Interviewer: The target is the bacterial protein McrC: MTTEEGDLTLSSFIDDMRMHKLFEKFILEFYKKEYPQIKVHSPRIDWALDDSNAIMLPVMQSDITLTKGNQTLIIDAKYYSRILQGYRSHSSLRSGHLYQIFTYVKNKSLEFKETQQQVSGMLLYAKTTEELQPDIVYGMSGNKIGIKSLDLNQEFPYIVNQLHTIVAEHFPLY

The starting nanobody, numbered sequentially along its chain, is: DVQLQESGGGLVQAGGSLRLSCAASGSVLSFAAMGWWRQAPGKEREFVARIINNGKIELADSVKGRFTISIDSAENTLALQMNRLKPEDTAVYYCFAFRGRDYWGQGTQVTVSS

Backbone model:
């Protein structure tokens, strides 16, 4: 059965994927352009394997990785209609997003275990119409994982100042 | 373009106080961070204090408990209140602002006599 509802669902899915990719690319290219003193890239993240057996393991690739000095920040950018999931009055962060950023941070951190490099993660959401917009930092097994929103419903200078503030907060002496 | 202008420097006896101000040509709230650095003769410029747009304040260990940083949005200024000044605080104090790149003032001399 082909319905208008079915066609809109497919179109909405494609539009969500396009907006997600544009959001990621905007943030990555912004940091590349504005911060020549910071290493800004979207690297693959190796699985920290004890036996070097990578057969059938999926590729991990960060959306944005910022490195300056002994600090590395992995940003996973999310453009969805909702940041929180919940039932009744109980709300929580999306588990899949947390699993992904935690996995990235842990594997990247183990890559640097013989250095003084500190690896942090961030879920950076496009701000939604939800009443609660999380702004939280967790300590998870020795790494910091942050949750932040980026308000795109602003004049461009205010949007970019939010991105500058992330750098100022995470890289000392900015 | 961004211009920063410091004021409030001068000569003060040890144990005294000074308040530095920094005026910006644009809104002080438009910066991701603002702060103060200082440079004594023959030494490298060193961090003193900064305030981040999210309200977080960072102070160098050498000034904790003596210096206070604040933004006065009504006057559109950044301030550094310096109490219990020591001869070691003698330096040129530079206003600093960050928004993708660094912006620096011309500096104001603070001299603390013993």
């Amino acid at each position: 059965m082909t319905t208008e509802e079915g066609d809109l669902t497919l179109s909405s899915f494609i539009d969500d994927m396009r907006m997600h990719k544009l959001f990621e690319k905007f943030i990555l290219e912004f940091y590349k352009k504005e911060y020549p003193q910071i290493k800004v890239h979207s690297p693959r993240i190796d699985w920290a394997l004890d036996d070097s057996n990578a057969i059938m393991l999926p590729v991990m690739q960060s959306d944005i990785t910022l490195t300056k000095g002994n600090q590395t920040l992995i940003i996973d950018a999310k453009y969805y209609s909702r940041i929180l999931q919940g039932y009744r009055s109980h709300s929580s962060l999306r588990s899949g997003h947390l699993y992904q950023i935690f996995t990235y941070v842990k594997n990247k951190s183990l890559e640097f275990k013989e250095t003084q490099q500190q690896v942090s993660g961030m879920l950076l959401y496009a701000k939604t119409t939800e009443e609660l917009q999380p702004d939280i930092v967790y300590g998870m097994s020795g790494n910091k994982i942050g949750i932040k929103s980026l308000d795109l419903n602003q004049e461009f200078p205010y949007i970019v100042n939010q991105l500058h503030t992330i750098v100022a907060e995470h890289f000392p002496l900015y | 373009d961004v211009q920063l202008q410091e004021s409030g420097g001068g000569l003060v006896q040890a144990g005294g106080s000074l308040r530095l101000s920094c005026a910006a040509s644009g809104s002080v709230l438009s910066f991701a961070a603002m702060g103060w650095w200082r440079q004594a003769p023959g030494k490298e410029r060193e961090f003193v204090a900064r305030i981040i747009n999210n309200g977080k304040i960072e102070l160098a260990d050498s000034v904790k408990g003596r210096f206070t940083i604040s933004i006065d949005s009504a006057e559109n200024t950044l301030a550094l209140q310096m109490n219990r000044l020591k001869p070691e605080d003698t330096a040129v104090y530079y206003c600093f602002a960050f928004r993708g790149r660094d912006y620096w003032g011309q500096g104001t001399q603070v001299t603390v006599s013993s």

Where do they meet?

Designer: At a helical stretch of the target around N161 to E169, plus loop residues including Y35, L173 and Y174. All three binder CDRs touch it. Every structure and outcome here is a model's computed view of the interface, not a measurement.

Interviewer: Call the best design so far the parent. Would L29Y/N53D/F96Y be expected to raise or lower binding?

Designer: Lower it, most likely. Binder L29 in CDR1 grazes target N161, N53 in CDR2 grazes N161 and T165, and F96 in CDR3 grazes Y174. The candidate has no reliable pose, and such light contacts don't explain why.

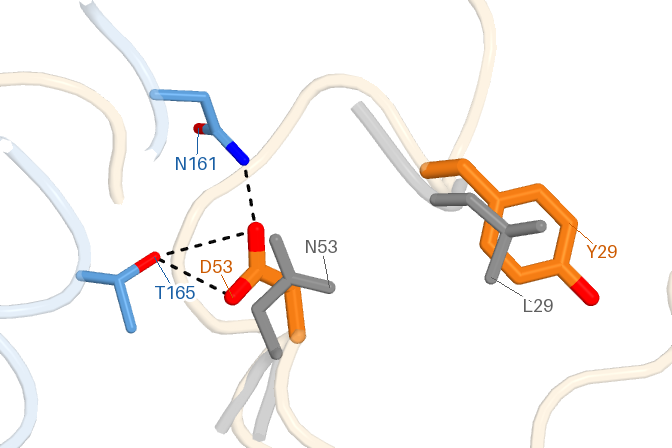
N53D and L29Y near target N161 and T165, with old side chains gray, new ones orange and target residues blue. Here and below, any dashes link polar atoms that lie close in one sampled model; a bond that most other predictions lack is treated as absent in the text.

Interviewer: Does S30E/A33L/I52S retain less predicted affinity than the parent?

Designer: Yes, far less. Binder I52 in CDR2 rests against target A168 and E169, while S30 and A33 in CDR1 only brush N161 and A168. Serine may give up useful nonpolar packing, but the placement is uncertain and three mutations share the result.

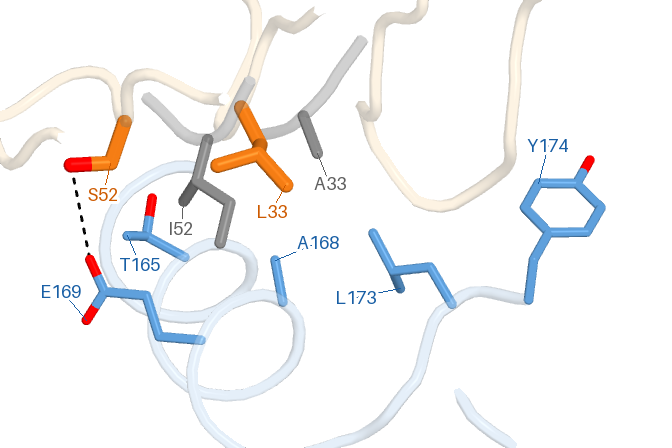
I52S and A33L near target T165, A168 and E169.

Interviewer: Sort N54Q/R99L/G100F: predicted stronger, weaker or unchanged?

Designer: Much weaker. Binder N54 hydrogen-bonds to target E169, the G100 backbone bonds to H164, and R99 skims N161 and H164. No dependable pose emerges. A ring replacing glycine could crowd the CDR3 loop, though that is inference.

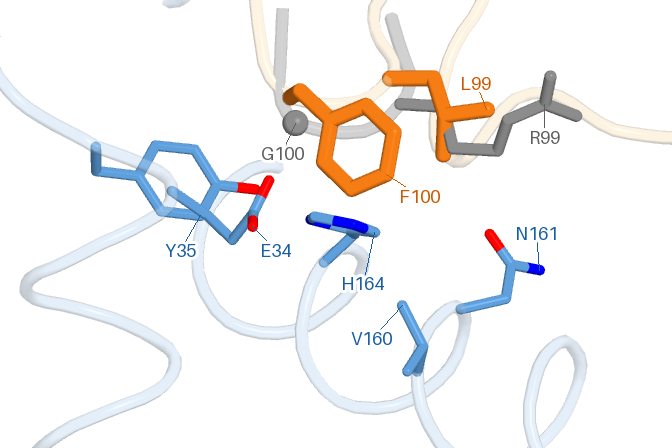
G100F and R99L near target Y35, N161 and H164.

Interviewer: Can N54G/F96M/F98W out-bind the parent in the model?

Designer: No, it falls short, with no settled pose. Glycine cannot make the side-chain bond from binder N54 to target E169. Binder F98 nestles among target Y35, V167, A168 and Y174, where tryptophan may be too large. Position 96 has little contact to lose.

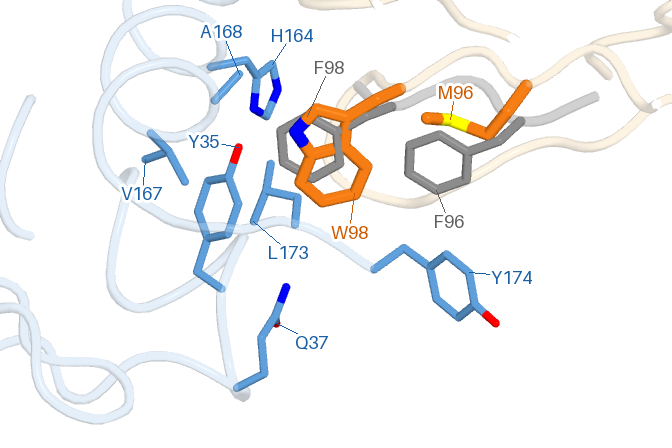
F98W and F96M near target Y35, V167, A168 and Y174.

Interviewer: Should L29N/F98M/G100R raise or lower predicted binding?

Designer: Probably lower it. The binder loses its ring at 98, gains a long charged chain at 100 beside target H164, and turns polar at the peripheral 29. The model cannot place it confidently, so the cause stays open.

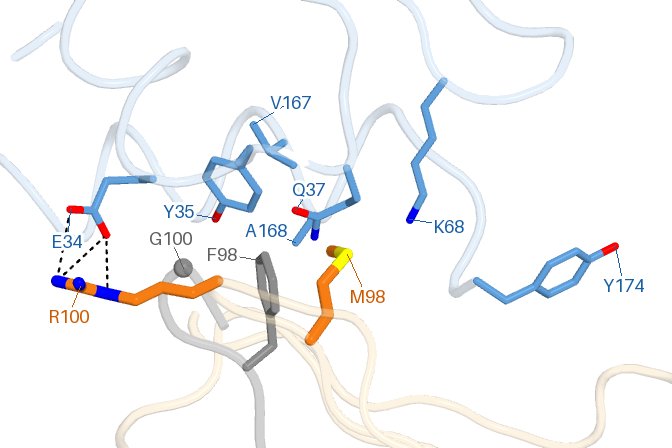
F98M and G100R near target E34, Y35, V167 and A168.

Interviewer: Is A32H alone predicted to retain less affinity?

Designer: Yes, much less. Binder A32 in CDR1 lies against target H164 and bonds to N161 through its backbone. Histidine leaves no trustworthy pose, which suggests too little room against the helix for its ring.

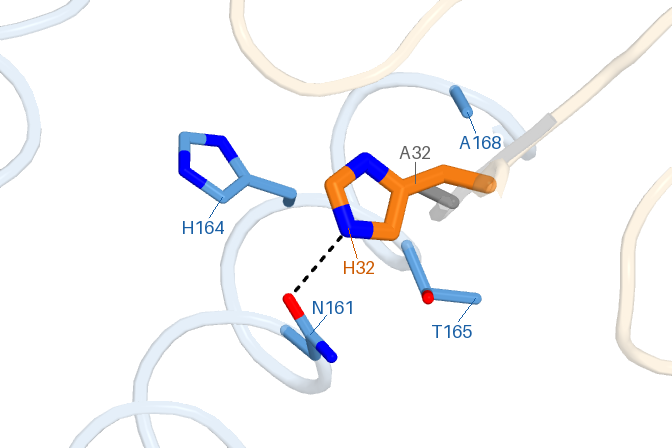
A32H near target N161, H164 and T165.

Interviewer: Stronger, weaker or unchanged: how is A33Y/I52V/F98A predicted to bind?

Designer: Far weaker, and its pose is unresolved. Alanine strips the binder's broadest contact, at 98, tyrosine adds bulk near target A168, and valine trims the packing side chain at 52. Their effects can't be separated.

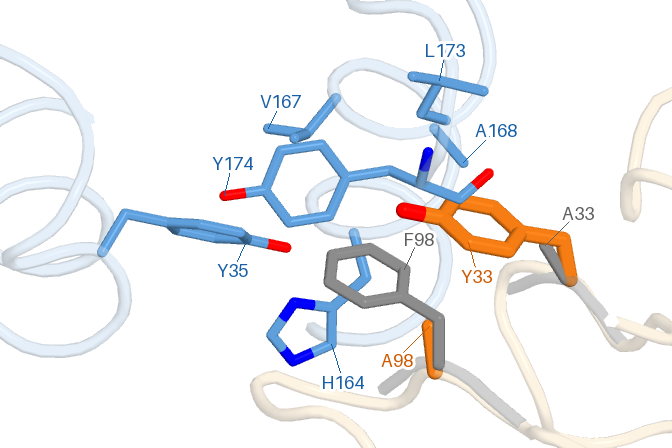
F98A and A33Y laid onto the parent's pose, near target Y35, H164, A168 and Y174.

Interviewer: Is R50K/N53S/F96L expected to out-bind the parent?

Designer: Yes, and it becomes the parent. Binder K50 in CDR2 keeps arginine's hydrogen bond to the target A168 backbone, and S53 makes one to T165, which asparagine only grazed. L96 touches lightly, but binder framework residues W37 and R45 now meet target Y174, while F98 shifts from Y174 to L173. The smaller leucine may let that target loop settle in.

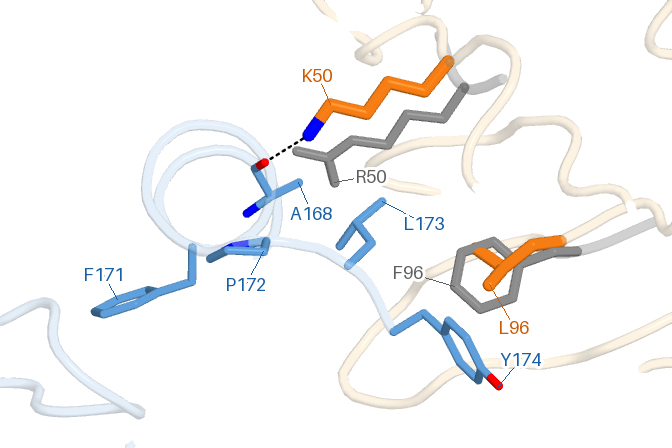
R50K and F96L near target A168, F171, L173 and Y174.

Interviewer: Would S53Q be expected to raise or lower binding?

Designer: Neither, most likely, so the parent stays. The longer binder side chain bonds to target N161 instead of T165, and the binder's S30 backbone also reaches N161. It looks like an even exchange of polar contacts.

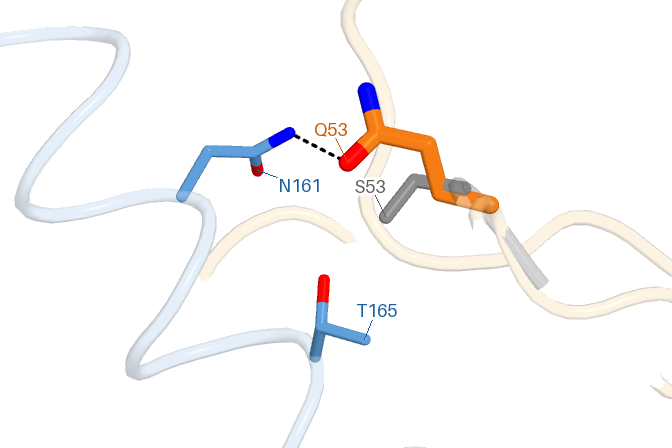
S53Q near target N161 and T165.

Interviewer: Does A32P retain less computed affinity?

Designer: No, it holds more and is carried forward. Proline has no backbone NH, and the binder's bond from 32 to target N161 disappears, but the S30 backbone supplies one. P32 lies against target N161, H164 and T165. Its compact ring plausibly fits where histidine's would not, and may stiffen CDR1.

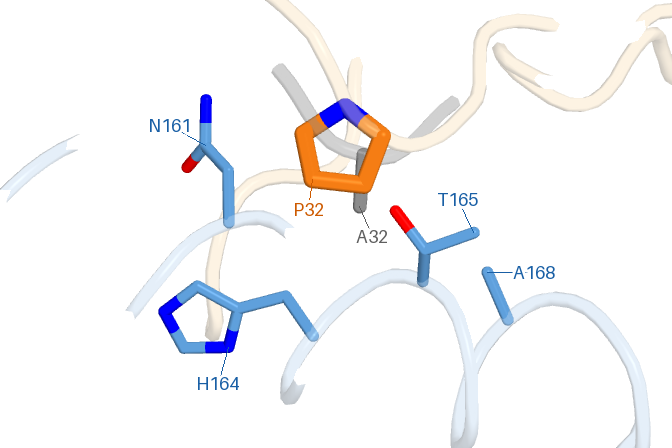
A32P near target N161, H164 and T165.

Interviewer: Where does the model put S53N/F98Y/R99V: stronger, weaker or unchanged?

Designer: Weaker. Binder N53 still bonds to target T165, and V99 stays marginal. Y98 gains a hydrogen bond to target Y35 but loses phenylalanine's packing with H164 and V167. That may be a poor trade, though it isn't isolated.

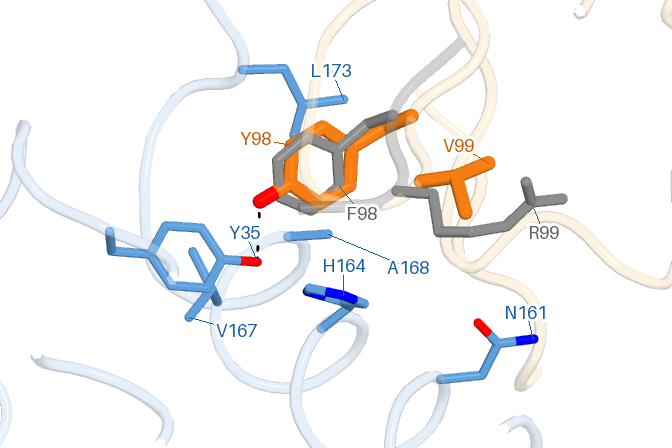
F98Y and R99V near target Y35, N161, H164 and V167.

Interviewer: Can the reversion K50R out-bind the parent, as predicted?

Designer: No, it falls short. In this parent, either binder residue bonds to the target backbone at A168 and F171 and leans on L173. With arginine, though, binder K56 loses its salt bridge and packing with target E169. The bulkier head may disturb its neighbors, but its own contacts don't explain the drop.

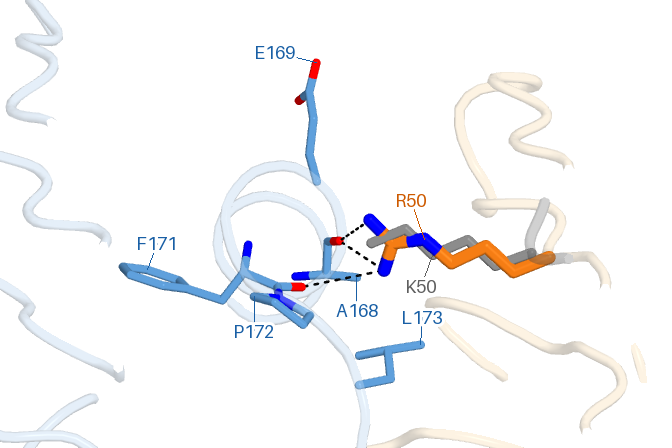
K50R near target A168, E169, F171 and L173.

Interviewer: Would S53H/F98I/G100F raise or lower expected binding?

Designer: Lower it sharply, most likely. The binder loses the serine that bonds to target T165 and the central ring at 98. G100, now just skirting target E34, Y35, Q37 and H164, becomes bulky. With no credible pose, any of these could matter.

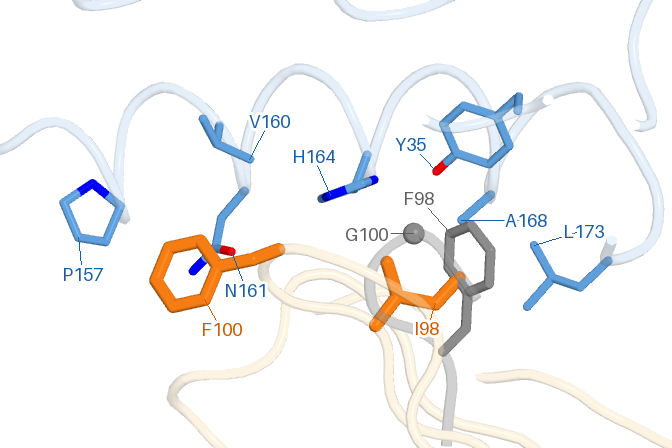
F98I and G100F near target Y35, H164, A168 and L173.

Interviewer: Does K56N retain less modelled affinity?

Designer: No, about the same, and the parent is kept. Binder position 56 in CDR2 swaps its salt bridge and packing with target E169 for a hydrogen bond. The charge seems dispensable, so losing that bridge probably isn't the whole story for K50R.

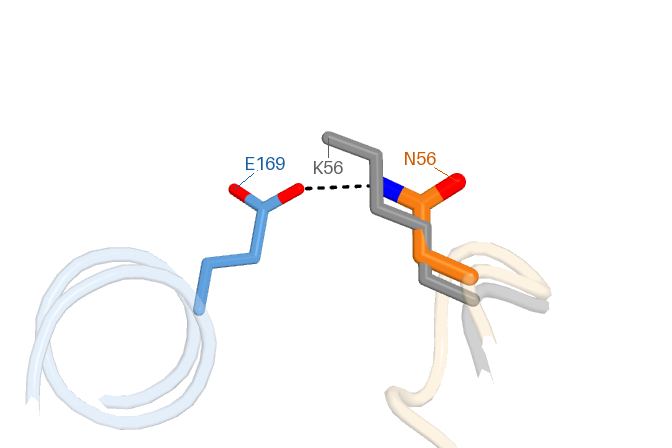
K56N near target E169.

Interviewer: Sort I52M/E58N/G100T by predicted binding: stronger, weaker or unchanged?

Designer: Far weaker, with no firm pose. Binder E58 has no steady target contact. Methionine puts a longer, floppier chain against target A168 and E169, and threonine restricts the backbone at 100. Either is a plausible cause.

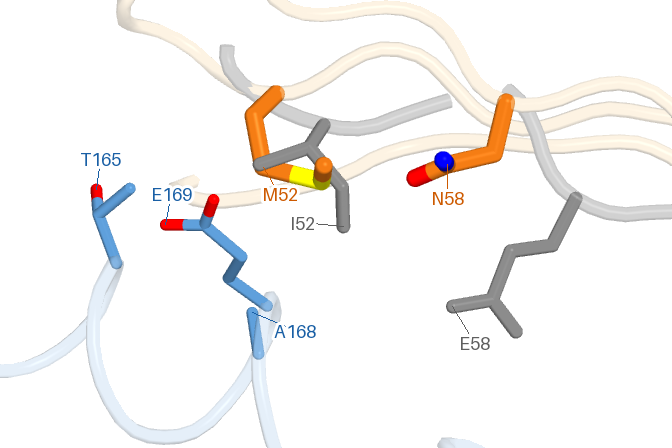
I52M and E58N near target T165, A168 and E169.

Interviewer: Can I52V/K56I/R99Q out-bind the parent in the prediction?

Designer: Yes, and it takes over. Binder V52 keeps the packing on target A168 and E169, and I56 rests on E169 without a salt bridge. Q99 hydrogen-bonds to target N161, which arginine only skimmed, while binder L96 loses packing with target L173. The new bond may help, but the three mutations share the credit.

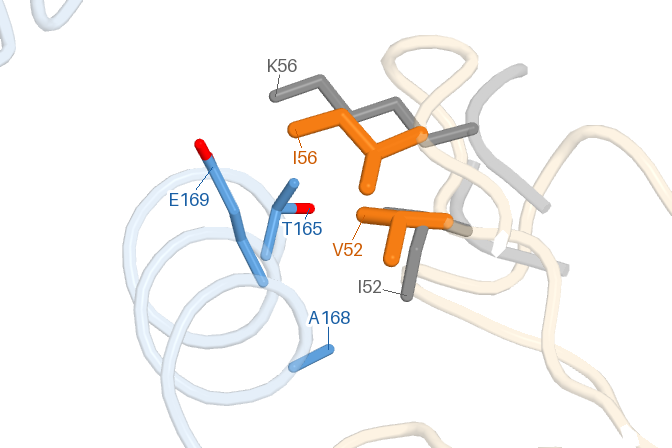
I52V and K56I near target T165, A168 and E169.

Interviewer: Which design comes out best overall?

Designer: That one, carrying A32P/R50K/I52V/N53S/K56I/F96L/R99Q. It is predicted to bind far better than the start, with moderate confidence in the interface. Its sequence is: DVQLQESGGGLVQAGGSLRLSCAASGSVLSFPAMGWWRQAPGKEREFVAKIVSNGIIELADSVKGRFTISIDSAENTLALQMNRLKPEDTAVYYCLAFQGRDYWGQGTQVTVSS

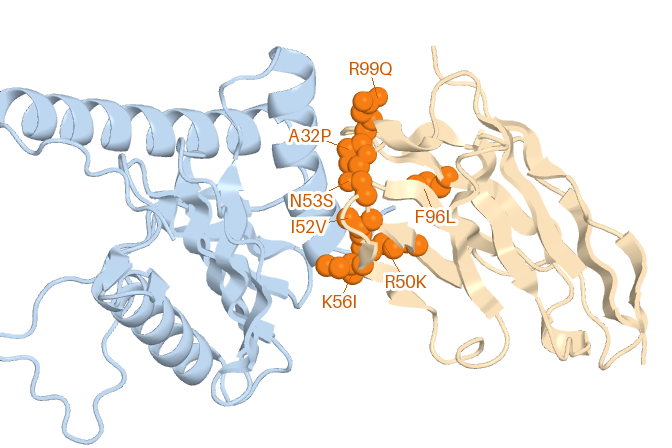
The whole final complex, with the target pale blue, the binder pale orange and side chains that differ from the start as orange spheres.

Interviewer: What does this target want from a binder?

Designer: The predictions favor compact packing against the target helix, with proline at binder 32 and a branched nonpolar residue at 52. They favor lysine over arginine at 50, bonding to the target backbone at A168 and F171. Neutral polar side chains at binder 53, 54 and 99 meet target T165, E169 and N161, and 56 needs no charge. Binder F98 spans target Y35, H164, A168 and L173, while framework W37, R45 and W104 cradle target Y174.

The predictions argue against histidine at binder 32. Every candidate replacing binder F98 or G100 also fares worse, though always alongside other mutations, so keeping both is the cautious choice.